# Nanobody Design Against a PqqD Family Protein

The target was a PqqD family protein from Bdellovibrionota.

Target sequence: MKLNANIAFNKVNDDEIKVLKLDDDNNVYTLEKYVAHVFEMVSNGDEVPAIKKKISEQLKSKSEKEIDAFLSSTMDEFQKLGFFE

Starting nanobody, numbered sequentially along the chain: QVQLQESGGGLVQAGGSLRLSCAASGRTLSDYAIGWFRQAPGKEREFVAAIRWSGGSTYDADSVKGRFAISRDNAKNTVYLQMNSLKPEDTAVYYCAALNPYIISTNPRDYDYWGQGTQVTVSS

Modelled complex:
Amino acid sequence: MKLNANIAFNKVNDDEIKVLKLDDDNNVYTLEKYVAHVFEMVSNGDEVPAIKKKISEQLKSKSEKEIDAFLSSTMDEFQKLGFFE
Amino acid sequence: QVQLQESGGGLVQAGGSLRLSCAASGRTLSDYAIGWFRQAPGKEREFVAAIRWSGGSTYDADSVKGRFAISRDNAKNTVYLQMNSLKPEDTAVYYCAALNPYIISTNPRDYDYWGQGTQVTVSS
Repeated sequence: MKLNANIAFNKVNDDEIKVLKLDDDNNVYTLEKYVAHVFEMVSNGDEVPAIKKKISEQLKSKSEKEIDAFLSSTMDEFQKLGFFE
Repeated sequence: QVQLQESGGGLVQAGGSLRLSCAASGRTLSDYAIGWFRQAPGKEREFVAAIRWSGGSTYDADSVKGRFAISRDNAKNTVYLQMNSLKPEDTAVYYCAALNPYIISTNPRDYDYWGQGTQVTVSS
């Protein structure tokens, strides 16, 4: 997946990313924790298996089915928000 | 689906204080981040403040920083907006809205669930 051209981001720390839509001053986003990690890996071109492995290490109390649902929902949210093409 | 209900609005003199409540039903607030927005007559709906369920992180618009504080009461499934040092410019209908628990957005169009709003009027 590829970032849309109107998206800029800044990594504030390991668990926080600020995302801005460059064509709308009212579209500021703060992504936290697991969602920030997924965003960063997708923006770096990582594939779902690598992302799933990383998130599974962070969410050790969650089943594989729960991790898959979290990733699917997160990717759908990113599409809805227009972060990636 | 979550259902949201604001309360606590009213008429107050400049320099006064009000506390707004946003009560959730149908789902727990742990499934959402909660944002407060306001809309003055003739203006677009604007971001005021937001709180993330876990971790307690809060976010404020510059126009209210230092004057408004957002908090939550998990047992009551309720988010509060404490408004201090109120100004006539704070007059608006205040809405609470819900989004993904790990994403804070200042864009009202990104929020799927909205309360009906509560009127705040600040007289000089």

All structures and binding changes described here were computational predictions, and none was confirmed by measurement.

## CDR3 and its CDR2 neighbors

For the first mutant, Asp110Asn, the predicted binding verdict was unfavorable. The nanobody's Asp110, in CDR3, had hydrogen-bonded to target Tyr29 and packed against Tyr29 and Leu81. The mutant could not be placed reliably on the target. Asparagine has nearly the same shape but no charge, so the carboxylate may have been the better partner for the tyrosine hydroxyl.

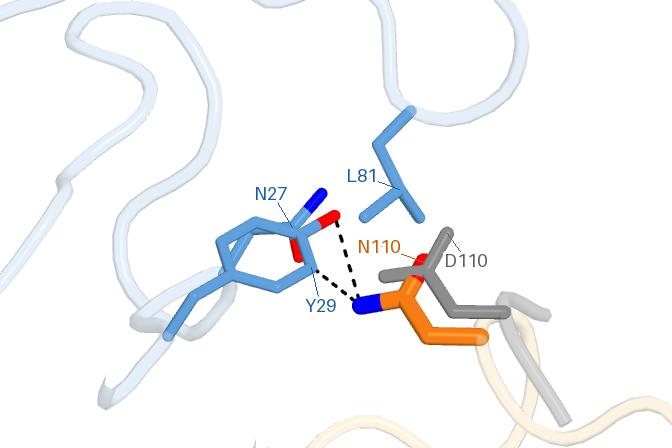
Asp110Asn near target Asn27, Tyr29 and Leu81, with the old side chain gray, the new one orange and target residues blue. Throughout, dashed lines are the polar contacts of just the one model drawn; the description keeps to bonds found in a majority of the models.

Ile103Leu, Ser105Asn and Asp110Gln together seemed to diminish predicted affinity. In the current lead, still the starting nanobody, Ile103 lay against the target's hydrophobic Leu31, Val35 and Leu81, and Ser105 against Tyr29. The mutant had no dependable binding mode. It again lacked the charge at position 110, but the altered branching at 103 or added bulk at 105 could also have mattered.

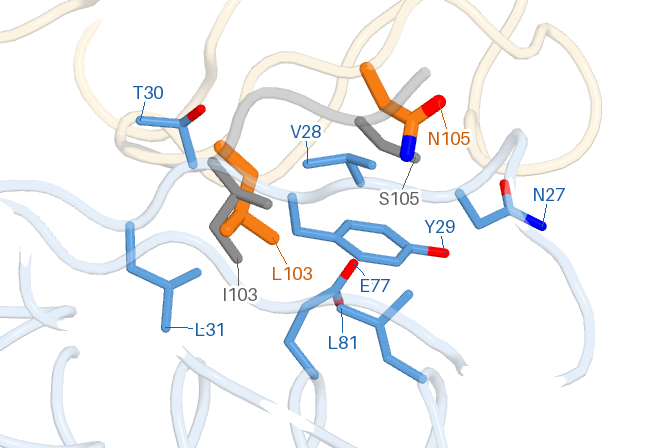
Ile103Leu and Ser105Asn with target Tyr29, Leu31 and Leu81.

Ser54Leu, Tyr59His and Ile103Leu lowered modelled binding and left the docking uncertain. In CDR2, Ser54 had only grazed target Lys33, whereas Tyr59 had packed on target Thr30 and hydrogen-bonded to Glu32. The shorter histidine might not have spanned that distance, although no substitution was tested alone.

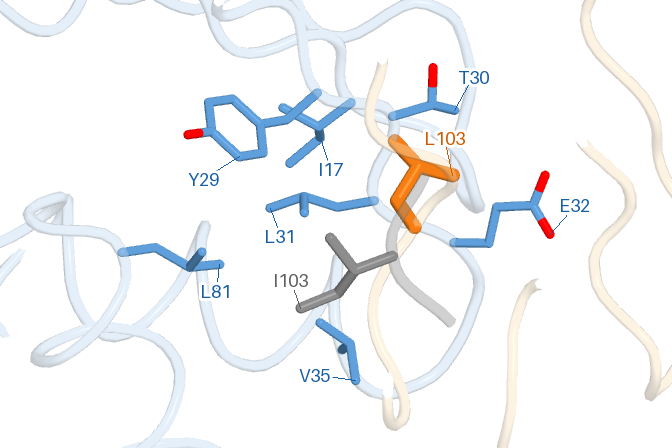
Ile103Leu, overlaid on the earlier design's pose, with target Leu31, Val35 and Leu81.

The computed verdict on Asp110Lys with Asp112Tyr was unfavorable. The nanobody's Asp112 had formed a salt bridge with target Lys80, and no trustworthy complex emerged without the two aspartates. Removing both negative charges and adding a positive one plausibly suited this lysine-bearing patch poorly.

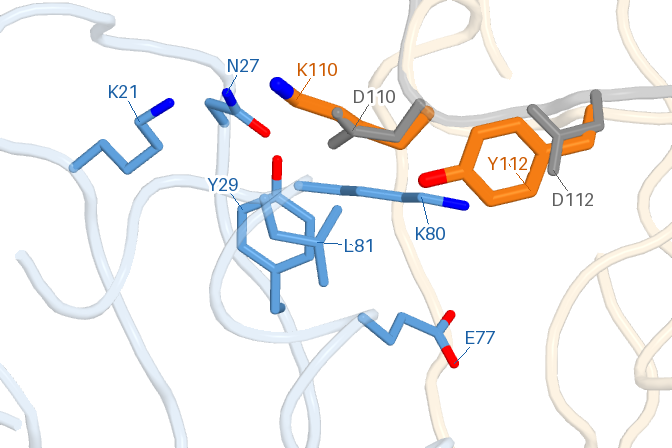
Asp110Lys and Asp112Tyr near target Tyr29, Lys80 and Leu81.

Tyr59Val, Tyr102Ser and Ile103Val appeared to weaken predicted affinity. Tyr102 of CDR3 had made a backbone hydrogen bond with target Glu32 and rested on Lys33, Tyr34 and Val35. All three side chains became smaller, and the mutant found no convincing position, perhaps because too much packing surface went at once.

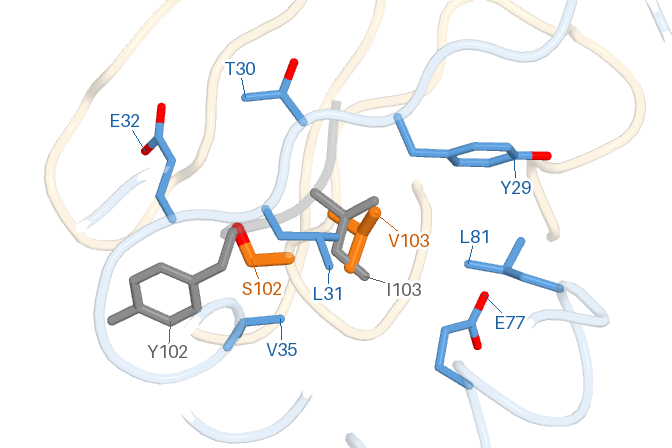
Ile103Val and Tyr102Ser with target Leu31, Glu32 and Val35.

Here Thr106Gln alone lowered predicted binding. The nanobody's Thr106 had hydrogen-bonded to the backbone of target loop residues Asn26 and Val28, and also paired with Val28 through its own backbone. With glutamine, the arrangement could not be established. A threonine hydroxyl sits close to the main chain, and the longer amide probably could not reproduce that geometry.

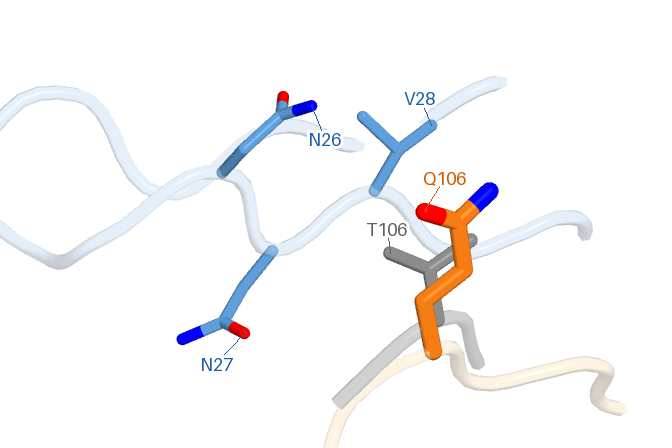
Thr106Gln beside target Asn26, Asn27 and Val28.

For Asn100Asp, Tyr102Asn and Asp110Ser, the modelled verdict was unfavorable, with no secure placement. The nanobody's Asn100 had been in marginal contact with target Val35 and Glu77. Aspartate there might have been repelled by Glu77, but the mutant also gave up the ring at 102 and the carboxylate at 110.

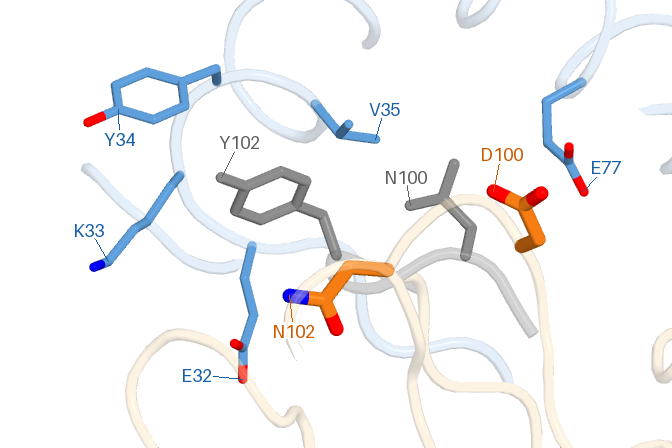
Tyr102Asn and Asn100Asp, overlaid on the earlier design's pose, with target Tyr34, Val35 and Glu77.

Tyr102Trp seemed to reduce computed affinity. The tyrosine had fitted against target Lys33, Tyr34 and Val35, while the tryptophan mutant lacked a well-defined binding mode. Aromatic character was evidently not enough, and the wider ring system may have fitted poorly.

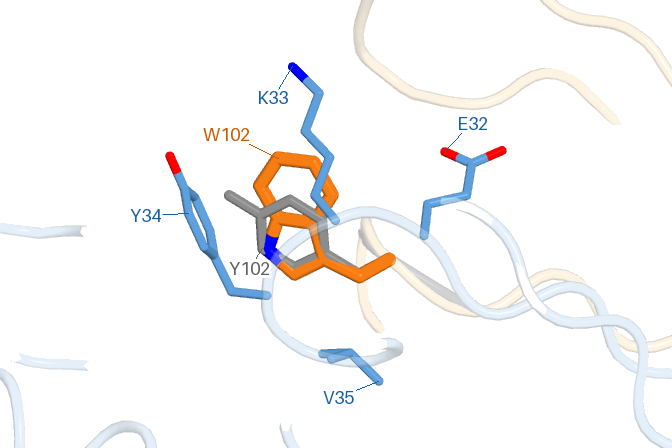
Tyr102Trp with target Glu32, Lys33, Tyr34 and Val35.

Ser54Gly, Tyr59Ile and Thr106Ser lowered expected binding, and the docking was again unreliable. Serine preserved the hydroxyl at nanobody position 106 but lost the methyl group that helps orient it. Isoleucine at 59 had no hydroxyl to offer target Glu32. Either loss, or a looser CDR2 with glycine at 54, could have contributed.

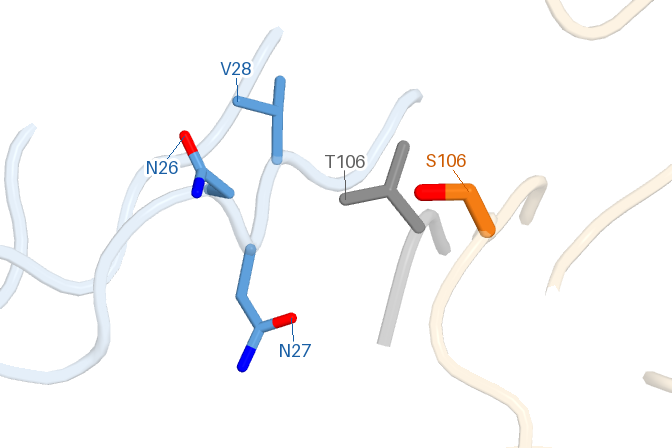
Thr106Ser beside target Asn26, Asn27 and Val28.

The predicted verdict on Ser57Arg, Leu99Thr and Tyr102Leu was unfavorable. The nanobody's Ser57 and Leu99 had only brushed target Glu32 and Glu77, respectively, so Tyr102 was the one substantial contact replaced. That made it the natural suspect, though the mutant gave no credible complex to inspect.

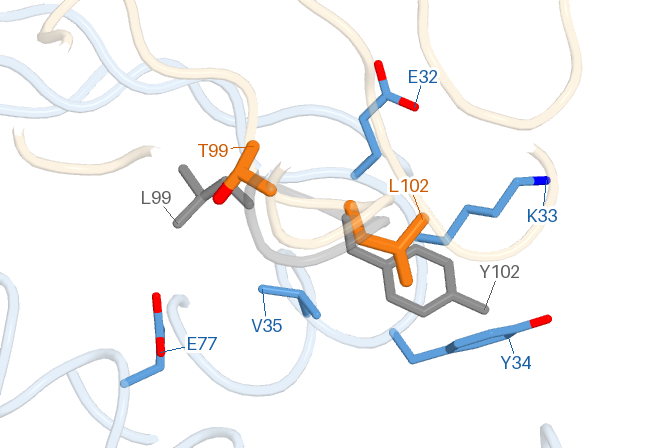
Tyr102Leu and Leu99Thr with target Tyr34, Val35 and Glu77.

## Around target Glu16 and Glu32

Arg52Gly with Ser57Arg seemed to enhance predicted affinity, and this mutant became the current lead. In CDR2, Arg52 had formed a salt bridge with target Glu32 but also sat near the like-charged Lys33. Gly52 scarcely reached Glu32, while the new Arg57 packed against target Glu16 and made a salt bridge with it. Relocating the positive charge may have preserved attraction while easing repulsion, but the two effects were not separated.

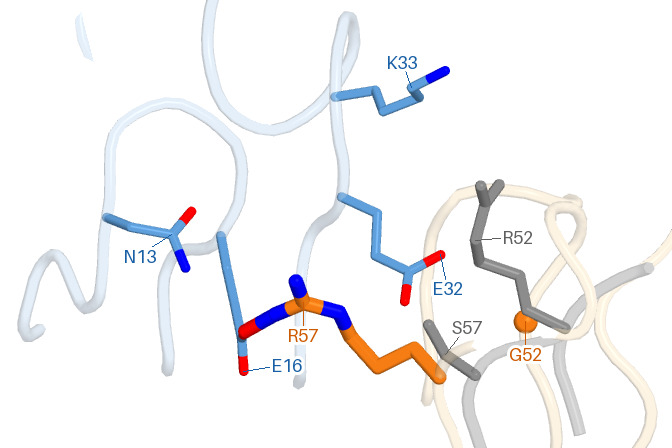
Arg52Gly and Ser57Arg with target Glu16, Glu32 and Lys33.

Here Pro101Leu raised predicted binding greatly and was carried forward. Both proline and leucine at this CDR3 position made only glancing contact with target Glu32, so direct packing did not explain the gain. Elsewhere, the nanobody's Trp53 gained packing and a backbone hydrogen bond with Glu32. Removing proline's backbone constraint may have let the loops settle differently.

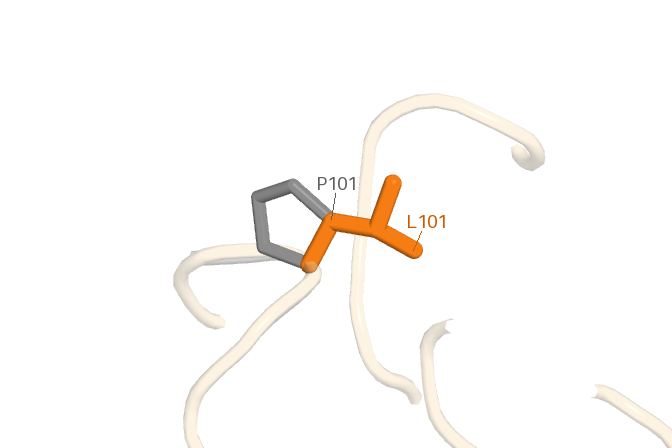
Pro101Leu, with no target residue close enough to be drawn.

For Ser54His, Arg57Tyr and Asn107Ile, the computed verdict was strongly unfavorable. In the current lead, Ser54 had skimmed target Glu32, Arg57 had paired with Glu16, and Asn107 had packed against Asn27. The mutant could not be docked with confidence. Tyrosine could not supply the salt bridge, and isoleucine may have suited the polar target loop poorly.

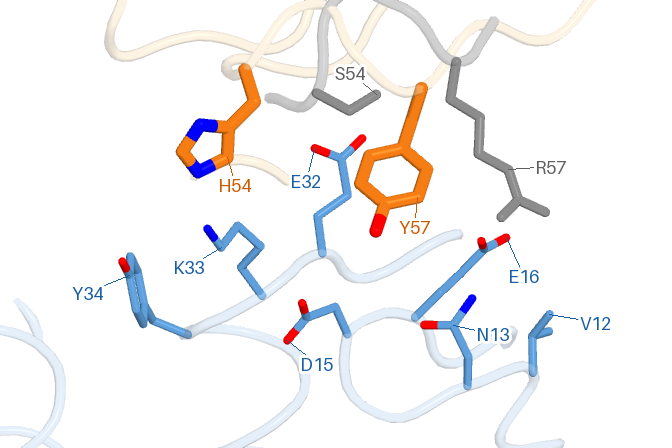
Arg57Tyr and Ser54His near target Glu16, Glu32 and Lys33.

Arg57Ser, Ile104Pro and Ser105Leu seemed to diminish modelled affinity sharply, leaving no reliable complex. The nanobody's Ile104 had packed on target strand residue Thr30 and paired with it backbone to backbone. Proline lacks an amide hydrogen and tends to disrupt such pairing. The mutant also removed the charge facing target Glu16 and enlarged the residue against Tyr29, so the cause remained open.

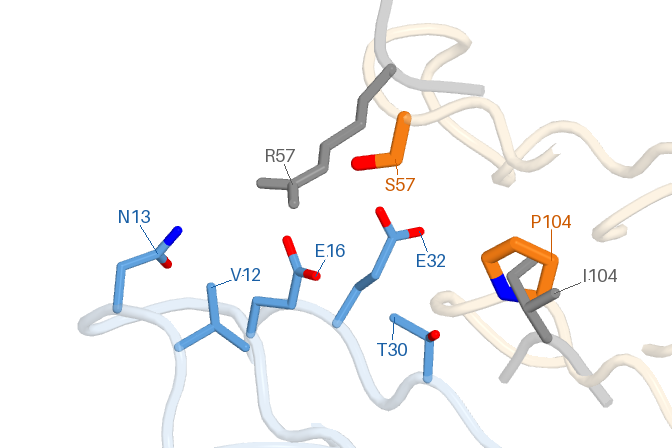
Ile104Pro and Arg57Ser, overlaid on the earlier design's pose, with target Glu16, Thr30 and Glu32.

## CDR3 between the target's strand and helices

Tyr102Leu by itself lowered predicted binding greatly. In the current lead, Tyr102 had packed on target Glu32, Lys33, Tyr34, Val35 and Phe70 and made a backbone hydrogen bond with Glu32. Leucine retained only Val35. The nanobody's Leu101 picked up target Ser73 and Thr74, and its Ile103 picked up Tyr29, but Trp53 lost its packing on Glu32 and Thr106 lost a hydrogen bond to Val28. Leucine apparently covered too little of this site, and the interface shifted.

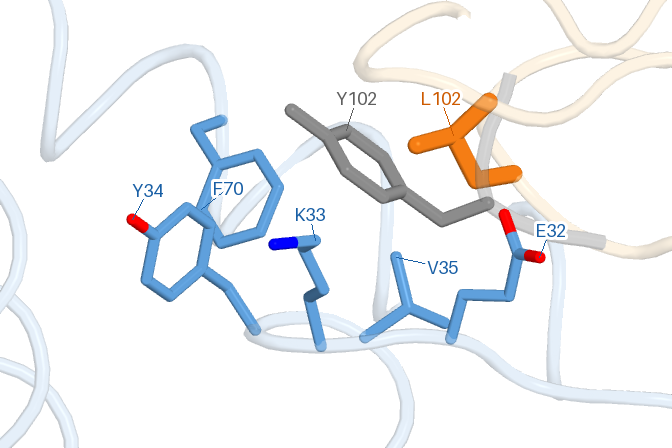
Tyr102Leu with target Glu32, Tyr34, Val35 and Phe70.

The predicted verdict on Asn100Thr with Tyr102Arg was strongly unfavorable. The nanobody's Thr100 stayed peripheral, near target Glu77 and Lys80. Arg102 kept the packing on target Val35 and Phe70, hydrogen-bonded to Ser73, and engaged Glu77 through a salt bridge and a backbone hydrogen bond. Ile103 gained target Tyr29 and Phe78. However, position 102 let go of target residues 32 to 34, and Trp53 no longer packed on Glu32. With gains as well as losses, the contacts did not readily explain so large a drop.

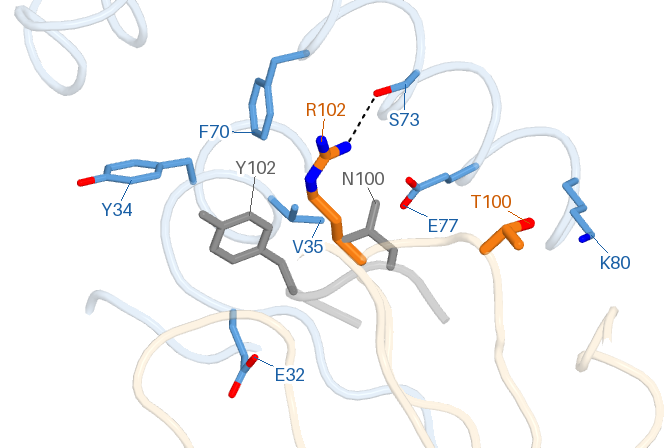
Tyr102Arg and Asn100Thr with target Val35, Phe70, Ser73 and Glu77.

Ser54Tyr, Tyr102Asp and Ile103Gln appeared to cut computed affinity severely, and no clear binding mode remained. The nanobody's Ile103 had nestled among target Leu31, Val35, Glu77 and Leu81. Glutamine was probably too polar for that largely hydrophobic patch, while aspartate at 102 brought negative charge toward target Glu32 and Glu77. Tyrosine also added bulk at the peripheral position 54, so no single cause was isolated.

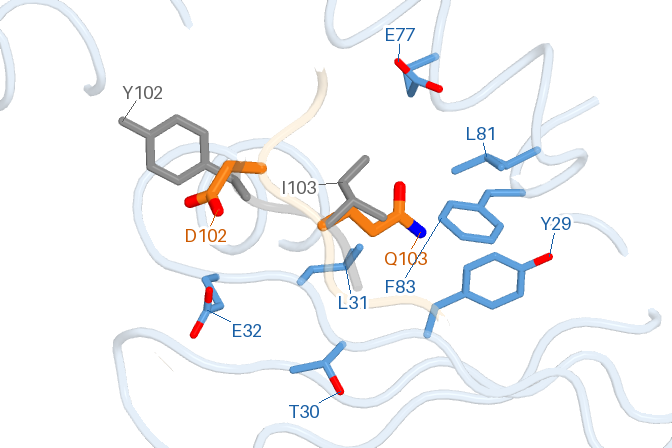
Tyr102Asp and Ile103Gln, overlaid on the earlier design's pose, with target Leu31, Glu32, Glu77 and Leu81.

Here Gly52Arg, Leu99Thr and Tyr102Arg raised predicted binding, and the mutant became the current lead. Neither the restored Arg52 nor Thr99 held a consistent target contact. Arg102 traded the tyrosine's contacts with target residues 32 to 35 for a place along the helix, packing on Phe70, Ser73 and Thr74. It hydrogen-bonded to the latter two and formed a salt bridge and a backbone hydrogen bond with Glu77.

In CDR2, Trp53 lost its contacts with target Glu32 and Lys33, but Arg57 gained a salt bridge to Glu32, and both Arg57 and Tyr59 packed against it. Since Arg102 had also appeared in a much poorer mutant, its value seemed to depend on context, possibly on CDR2 taking over the hold on Glu32.

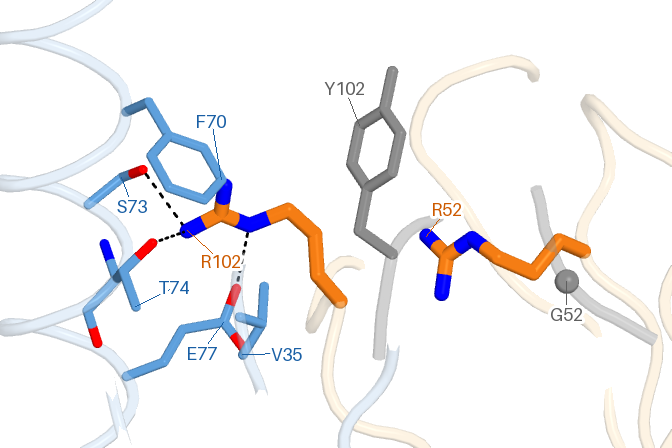
Tyr102Arg and Gly52Arg, with the old nanobody overlaid on the new pose, near target Phe70, Ser73, Thr74 and Glu77.

For Asn100Thr, Ile104Leu and Tyr111Trp, the predicted verdict was favorable, and all three were kept. Their own contacts did not explain this. The nanobody's Thr100 still just brushed target Glu77, Leu104 preserved the backbone bond with Thr30, and position 111 remained without a steady partner. Elsewhere, Arg52 regained its salt bridge with target Glu32 and Ile103 reached target Phe83, which suggested an indirect adjustment of the loops.

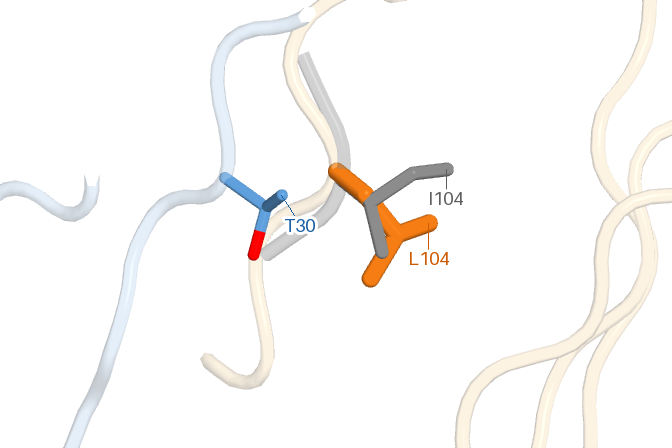
Ile104Leu beside target Thr30.

## The interface as a whole

That mutant was the best design overall, with a confidently modelled interface and far better predicted binding than the start. It carried Ser57Arg, Leu99Thr, Asn100Thr, Pro101Leu, Tyr102Arg, Ile104Leu and Tyr111Trp, with position 52 back at arginine.

Final sequence: QVQLQESGGGLVQAGGSLRLSCAASGRTLSDYAIGWFRQAPGKEREFVAAIRWSGGRTYDADSVKGRFAISRDNAKNTVYLQMNSLKPEDTAVYYCAATTLRILSTNPRDWDYWGQGTQVTVSS

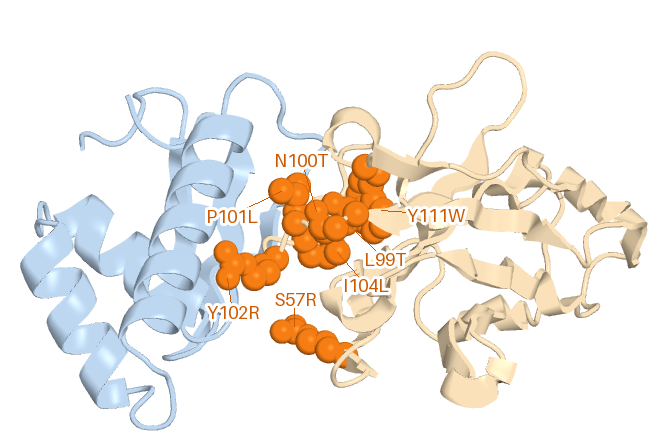
The final complex, with the target pale blue, the nanobody pale orange and side chains differing from the start as orange spheres.

The predictions favored a CDR3 that ran along target residues 27 to 30, with backbone hydrogen bonds from nanobody positions 104 and 106. Isoleucine or leucine served at 104, and compact polar residues at Ser105, Thr106 and Asn107. Ile103 supplied the hydrophobic anchor against target Tyr29, Leu31, Val35, Phe78, Leu81 and Phe83. Leucine was preferred to proline at nanobody position 101.

The target's acidic residues were best met by positive charge and hydrogen-bond donors: Arg57 for Glu16 and Glu32, Arg52 and Tyr59 for Glu32, and Arg102 for Glu77 and the nearby helix hydroxyls. Nanobody position 102 accepted tyrosine or, with suitable accompanying substitutions, arginine.

The clearest substitutions to avoid, each predicted to weaken binding on its own, were Asp110Asn, Thr106Gln, Tyr102Trp and Tyr102Leu. Proline at 104 and replacements of Ile103, Tyr59 or Arg57 were also disfavored, but only in combinations, so those warnings were less certain.